Biochemist: The target is a bacterial DRTGG domain protein, with this sequence: MKVSEICSLIEGVVVIGESRLDDEVEYAFASDLMSDVLTVKIQNFILLTGLCNIQSVRTAEMSDVPYMIVCRNKQVTPDMLEIAEESNIVIICTQYSLFRCAGLLYSNGLKPVY

The starting nanobody, numbered sequentially along its chain, is: EVQLVESGGGLVQPGGSLRLSCAASGYTVDDANNGWYRQAPGKGREFVAAITADGGTFYADSVKGRFTISRDNSKNTVYLQMNSLRAEDTAVYYCAAVIYGKYIRLYWGQGTQVTVSS

Predicted starting complex, target first:
């Protein structure tokens, strides 16, 4: 599924990383626990989280996760944007809850990491 | 106060063209990421096109080669040129702005209707 299609499915807005909108993503991982994200062995999945702070973007950077969905209209800060820009990470914001986003992506063919 | 006002929608035949305008106030369009989204009846809002502050342009696959996003900084206006229109392009089209500051702020216009019918 293309990142642009994922964005539309969750009624999201692209905050940064528009150059990745044509990328294909096969897996998704939903968690507010960043220590779990660090344990994921595959690198090419879309991260869904309600945790919107510098640590969540740093975790995505450290795990080589190039796609983030930030749920519940959480506000992205300039510090998060700097990291995302440097590491070419797309950030999409949505008003939908983590569960609704996960349900929509799973029902439309994204695979779980485990 | 940020405002986005769309115009240029209307009724057009398949294969026709329209140009949408998004007149912006409260920020300068070259200091923000601007985009177009659309919502068909009974469907969710979907991404159409974006223009970044540095002038990069990006499109959904369904509109590539047919739609062009642009801006005129002197008029503080973002445009969507829509060519080779199809029935599936029928939707309300929304202008969006992603404005950088202490926090990232997202703004939406009220929408303009585009109807493609024979």
């Amino acid at each position: 599924m293309k990142v642009s299609e994922i964005c539309s499915l969750i009624e999201g807005v692209v905050v940064i990383g528009e150059s990745r909108l044509d990328d294909e993503v096969e897996y998704a991982f939903a968690s507010d626990l960043m220590s779990d994200v660090l344990t994921v062995k595959i690198q090419n999945f879309i991260l869904l989280t309600g945790l919107c702070n510098i640590q969540s973007v740093r975790t995505a950077e450290m795990s080589d996760v190039p796609y983030m969905i930030v749920c519940r209209n959480k506000q992205v800060t300039p510090d998060m944007l700097e990291i995302a820009e440097e590491s070419n990470i797309v950030i999409i914001c949505t008003q939908y809850s983590l569960f609704r986003c996960a349900g929509l992506l799973y029902s439309n063919g994204l695979k779980p990491v485990y | 106060e940020v405002q986005l006002v769309e115009s240029g929608g209307g009724l057009v035949q398949p294969g026709g063209s329209l140009r949408l305008s998004c007149a912006a106030s409260g920020y300068t369009v070259d200091d923000a990421n601007n985009g177009w989204y659309r919502q068909a009846p009974g469907k969710g809002r979907e991404f159409v096109a974006a223009i970044t502050a540095d002038g990069g342009t990006f499109y959904a696959d369904s509109v590539k080669g047919r739609f062009t996003i642009s801006r005129d900084n002197s008029k503080n206006t973002v445009y969507l040129q829509m060519n080779s229109l199809r029935a599936e392009d029928t939707a309300v089209y929304y202008c969006a702005a992603v404005i950088y500051g202490k926090y990232i702020r997202l703004y939406w216009g009220q929408g303009t209707q585009v109807t493609v019918s024979s």

Structural biologist: Every structure and binding outcome here is a prediction, with no measured affinity behind it.

Biochemist: What happens when the binder takes N33L in CDR1 together with L106S in CDR3?

Structural biologist: That mutant ranks worse. Neither it nor the starting design settles reliably on the target, so no contacts explain the result. The starting design remains the parent sequence, our best so far.

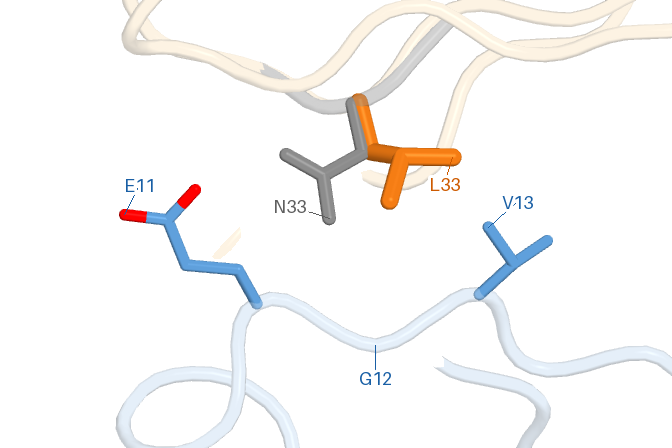
N33L near target Glu11, Gly12 and Val13, with the old binder overlaid on the new pose, the old side chain gray, the new one orange and target residues blue. Dashes in these pictures mark polar contacts in a single prediction; the text goes by what most predictions agree on, which may be fewer bonds.

Biochemist: And A50Y, in CDR2?

Structural biologist: It is computed to be unfavorable. A methyl group becomes a bulky aromatic ring, but with the binder's placement uncertain in both versions, I cannot say what that ring meets.

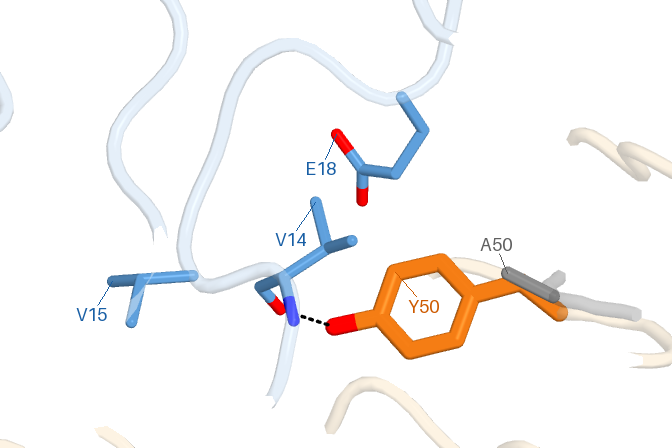
A50Y with target Val14, Val15 and Glu18.

Biochemist: Further along CDR2, what does F58R do?

Structural biologist: Predicted affinity falls. The edit trades a hydrophobic ring for a flexible, positively charged side chain, and there is still no dependable pose in which to interpret it.

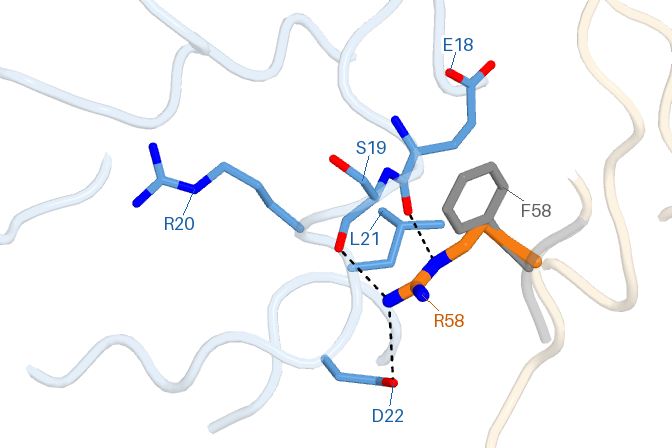
F58R beside target Glu18, Ser19, Leu21 and Asp22.

Biochemist: What about F58V at the same position?

Structural biologist: This is predicted to impair binding too. Valine keeps the hydrophobic character but has less reach and no flat face. Those features may matter, though the docking is too uncertain to show it. Phe58 stays.

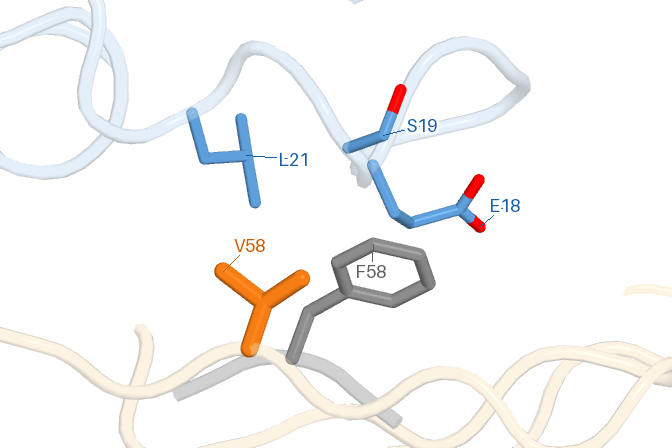
F58V with target Glu18, Ser19 and Leu21.

Biochemist: How do V98D and L106F fare together in CDR3?

Structural biologist: The pair ranks worse. One edit adds a negative charge and the other an aromatic ring, and their effects cannot be separated. No trustworthy interface appears before or after, so the parent sequence is unchanged.

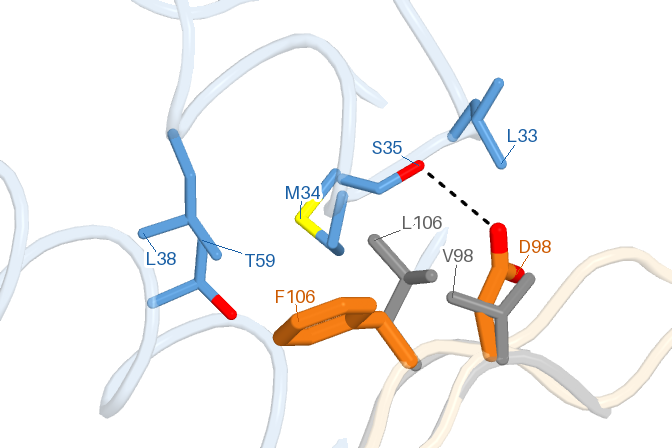
V98D and L106F, with the old binder overlaid on the new pose, and target Leu33, Met34, Ser35, Leu38 and Thr59.

Biochemist: What does Y100R do in that loop?

Structural biologist: It is predicted to improve binding. With Tyr100 the binder has no settled position, whereas Arg100 lies against target Leu81 and forms a salt bridge with Glu85 on the same helix. Arginine plausibly suits this spot because its hydrocarbon stem can cover the leucine while its charged tip reaches the carboxylate. This mutant becomes the parent sequence.

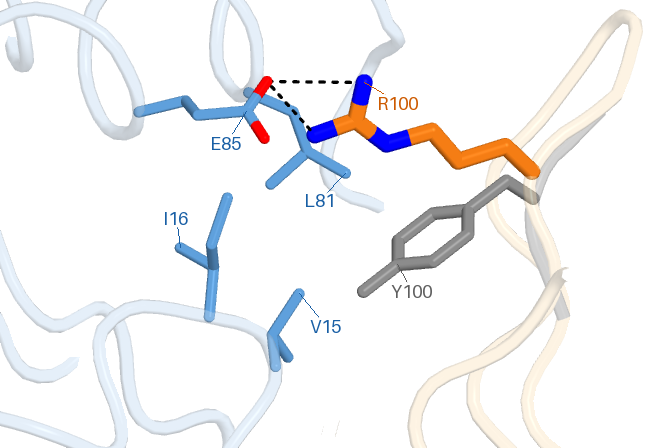
Y100R with target Val15, Ile16, Leu81 and Glu85.

Biochemist: On that background, what about Y103T, also in CDR3?

Structural biologist: It ranks better and is carried forward. Tyr103 only grazes target Gln75, and Thr103 brushes Gln75 and Pro78. Such light contacts do not account for the gain, though they suggest that a large ring is unnecessary at this edge of the interface.

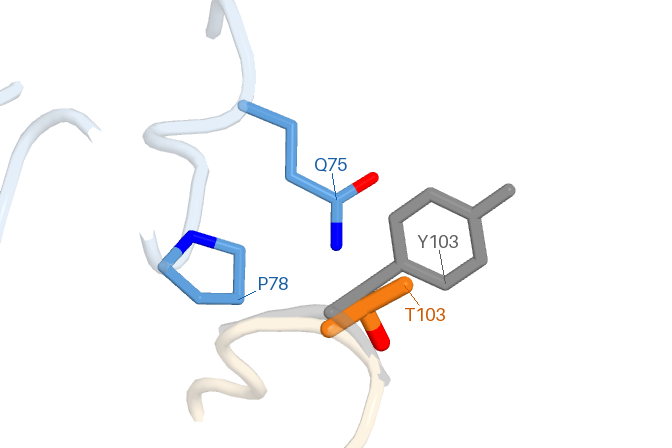
Y103T near target Gln75 and Pro78.

Biochemist: How about Y59I in CDR2 combined with I104N in CDR3?

Structural biologist: Predicted affinity falls sharply, so both are dropped. In the parent sequence, Tyr59 hardly reaches target Asp22, but Ile104 nestles against Val76, Thr77, Pro78 and Leu81 while its backbone hydrogen-bonds to Gln75. The mutant has no reliable pose. A polar amide on that largely hydrophobic patch is the likelier cause, although neither edit is seen alone.

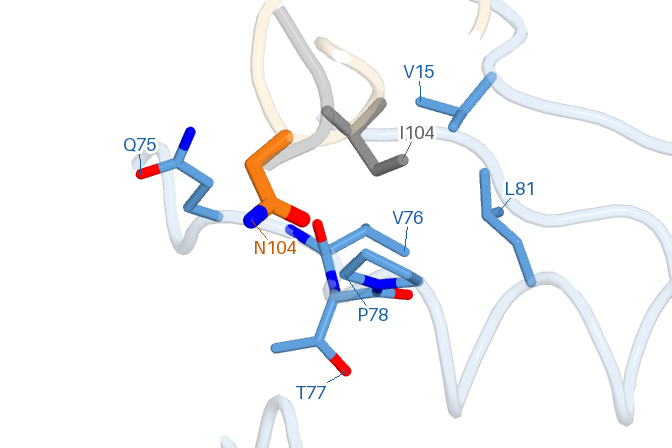
I104N overlaid on the earlier design's pose, with target Val15, Gln75, Val76, Thr77, Pro78 and Leu81.

Biochemist: Back in CDR1, what comes of N33T?

Structural biologist: It is computed to be strongly unfavorable. The binder's Asn33 hydrogen-bonds to target Glu18, while Thr33 makes only glancing contact. Threonine is polar too, but its hydroxyl sits closer to the backbone than the asparagine amide does, and probably cannot make the same bond. We keep Asn33.

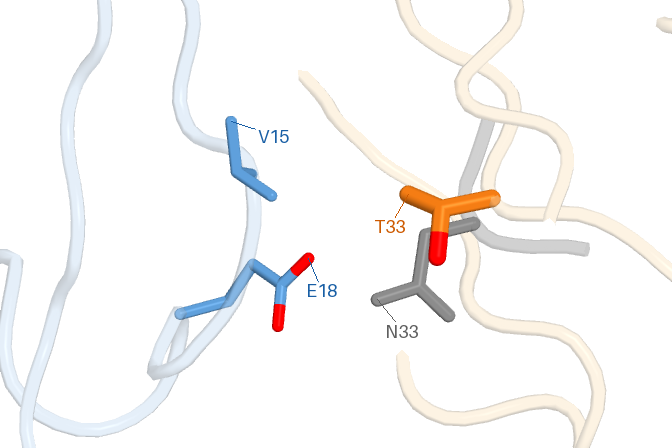
N33T with target Val15 and Glu18.

Biochemist: What about K102E with I104V, both in CDR3?

Structural biologist: That mutant ranks far better and takes over as the parent sequence. Position 102 just skims target Pro78 with either charge. Val104 covers the same patch as isoleucine, from Val76, Thr77 and Pro78 to Leu81, although the backbone hydrogen bond to Gln75 is not seen in this comparison. The contacts do not explain so large a gain, and neither edit can take the credit alone. They do show that valine can occupy this patch.

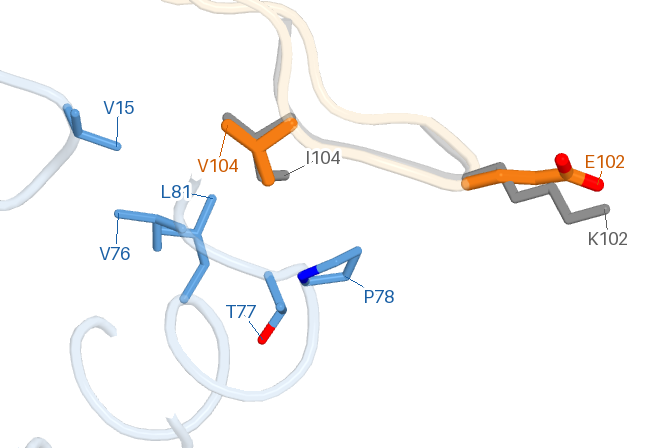
I104V and K102E with target Val15, Val76, Thr77, Pro78 and Leu81.

Biochemist: And V104M together with L106W?

Structural biologist: The combination is predicted to be very harmful, and neither edit is kept. Beforehand, Val104 sits on its patch around target Pro78, and Leu106 rests on Val13 in a target strand. Afterward, the binder has no clear placement. Both replacements are hydrophobic but larger, so crowding is a reasonable guess, at either position or both.

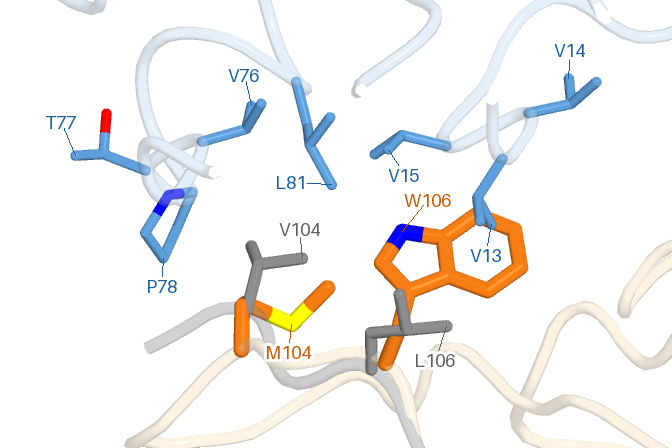
V104M and L106W overlaid on the earlier design's pose, with target Val13, Val14, Val15, Val76, Thr77, Pro78 and Leu81.

Biochemist: What does N34H do in CDR1?

Structural biologist: Predicted affinity rises, and His34 joins the parent sequence. Neither asparagine nor histidine keeps up any contact with the target here. The effect may be indirect, perhaps through the shape of the loop carrying Asn33, but that is conjecture.

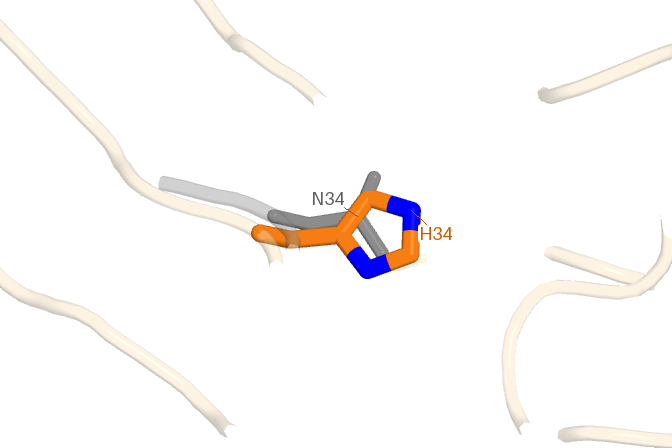
N34H, with no target residue close enough to be drawn.

Biochemist: Next door, what about N33Y?

Structural biologist: It ranks far worse, so Asn33 stays. Tyr33 still leans on target Glu18, but gives up asparagine's hydrogen bond to it and bonds to the backbone of Val14 instead. The binder's framework Tyr37 loses its own bond to that backbone, along with its contact with Val13. Binder Phe58 shifts from Glu18 to Leu21, and Arg100 gains contact with Ile16 and a hydrogen bond to the Val15 backbone.

I infer that the new contacts do not repay those displaced. Threonine and tyrosine differ greatly in size, yet both forfeit the hydrogen bond to Glu18.

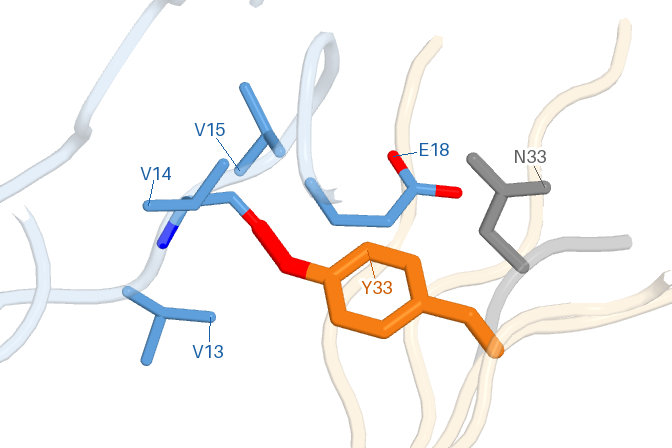
N33Y with target Val13, Val14, Val15 and Glu18.

Biochemist: How does V98G fare in CDR3?

Structural biologist: It is predicted to impair binding severely and is left behind. Val98 sits against target Val15, a hydrophobic pairing on the strand, and with glycine the model can no longer place the binder with confidence. Removing the side chain takes away that packing and may also loosen the loop. The earlier aspartate mutant fits a need for a hydrophobic residue here, though it carries another edit and is weak evidence.

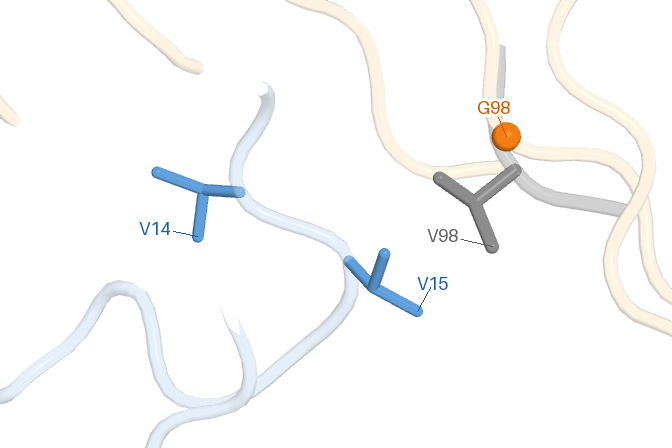
V98G beside target Val14 and Val15.

Biochemist: What happens with A50L in CDR2?

Structural biologist: It is computed to be highly unfavorable, and Ala50 is retained. Alanine scarcely meets target Glu18, whereas leucine presses against it. Elsewhere, binder Arg45 gains contact with target Glu11 and binder Phe58 with Leu21. However, the backbone hydrogen bond from Val104 to target Gln75, present again in this parent sequence, disappears. Hydrophobic bulk beside a carboxylate may be a poor match and may nudge the whole binder. A preference for a small residue would also fit the A50Y result.

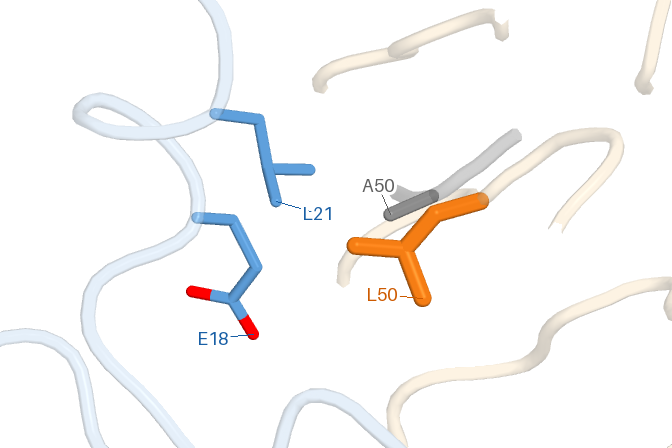
A50L with target Glu18 and Leu21.

Biochemist: And F58S, in the same loop?

Structural biologist: This mutant ranks worse. Phe58 lies across target Glu18 and Ser19. Ser58 instead hydrogen-bonds to the Glu18 backbone and contacts Leu21, while binder Ala50 closes in on Glu18. The new bond apparently does not replace the ring's broad surface. That reading also fits arginine and valine, which both lack the ring, so Phe58 remains.

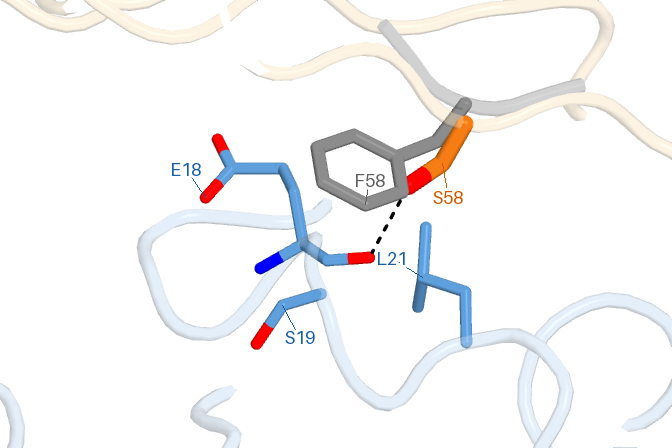
F58S with target Glu18, Ser19 and Leu21.

Biochemist: Which design comes out best overall?

Structural biologist: The one carrying N34H, Y100R, K102E, Y103T and I104V. It ranks far better than the starting design, and its interface is predicted with confidence. Its sequence is: EVQLVESGGGLVQPGGSLRLSCAASGYTVDDANHGWYRQAPGKGREFVAAITADGGTFYADSVKGRFTISRDNSKNTVYLQMNSLRAEDTAVYYCAAVIRGETVRLYWGQGTQVTVSS

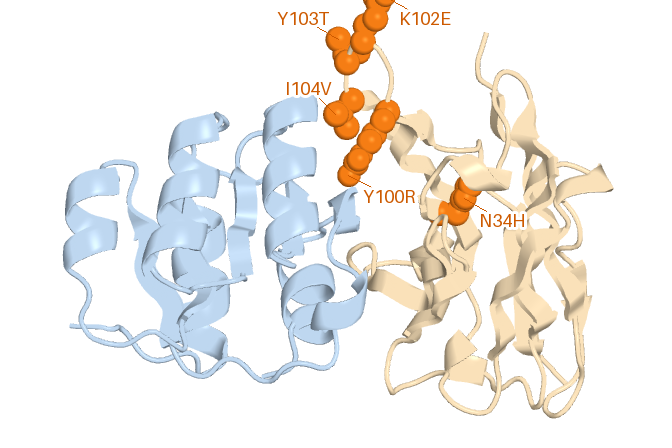
The whole final complex, with the target pale blue, the binder pale orange and the side chains that differ from the start as orange spheres.

Biochemist: So what does this target want from a binder?

Structural biologist: The predictions favor moderately sized hydrophobic side chains in CDR3: Val98 on target Val15, Leu106 on Val13, and Val104 on the patch formed by Val76, Thr77, Pro78 and Leu81. Beside them, they favor a long, positive side chain, Arg100, that spans target Leu81 and Glu85. Around target Glu18, they favor Asn33 as a hydrogen-bond donor, an aromatic ring at 58 and a small residue at 50, with binder Thr52 adding contact. His34, Thr103 and, with Val104, Glu102 are favored for reasons the contacts leave open.

The framework also carries part of the modelled interface. Binder Tyr37 and Trp108 cover target Val13, Tyr37 and Arg45 hydrogen-bond to the backbones of Val14 and Glu11 respectively, and Phe47 rests on Ser4 and Leu21. Binder Asp61 pairs with target Lys2, and binder Lys64 with target Asp22, although each also lies near a like charge. No mutant probes those positions.

The predictions argue against losing the hydrogen bond at 33, adding bulk at 50, removing the ring at 58 or stripping the side chain from 98. Polar or bulkier replacements at 104 and 106 also look risky, though that evidence comes only from paired edits.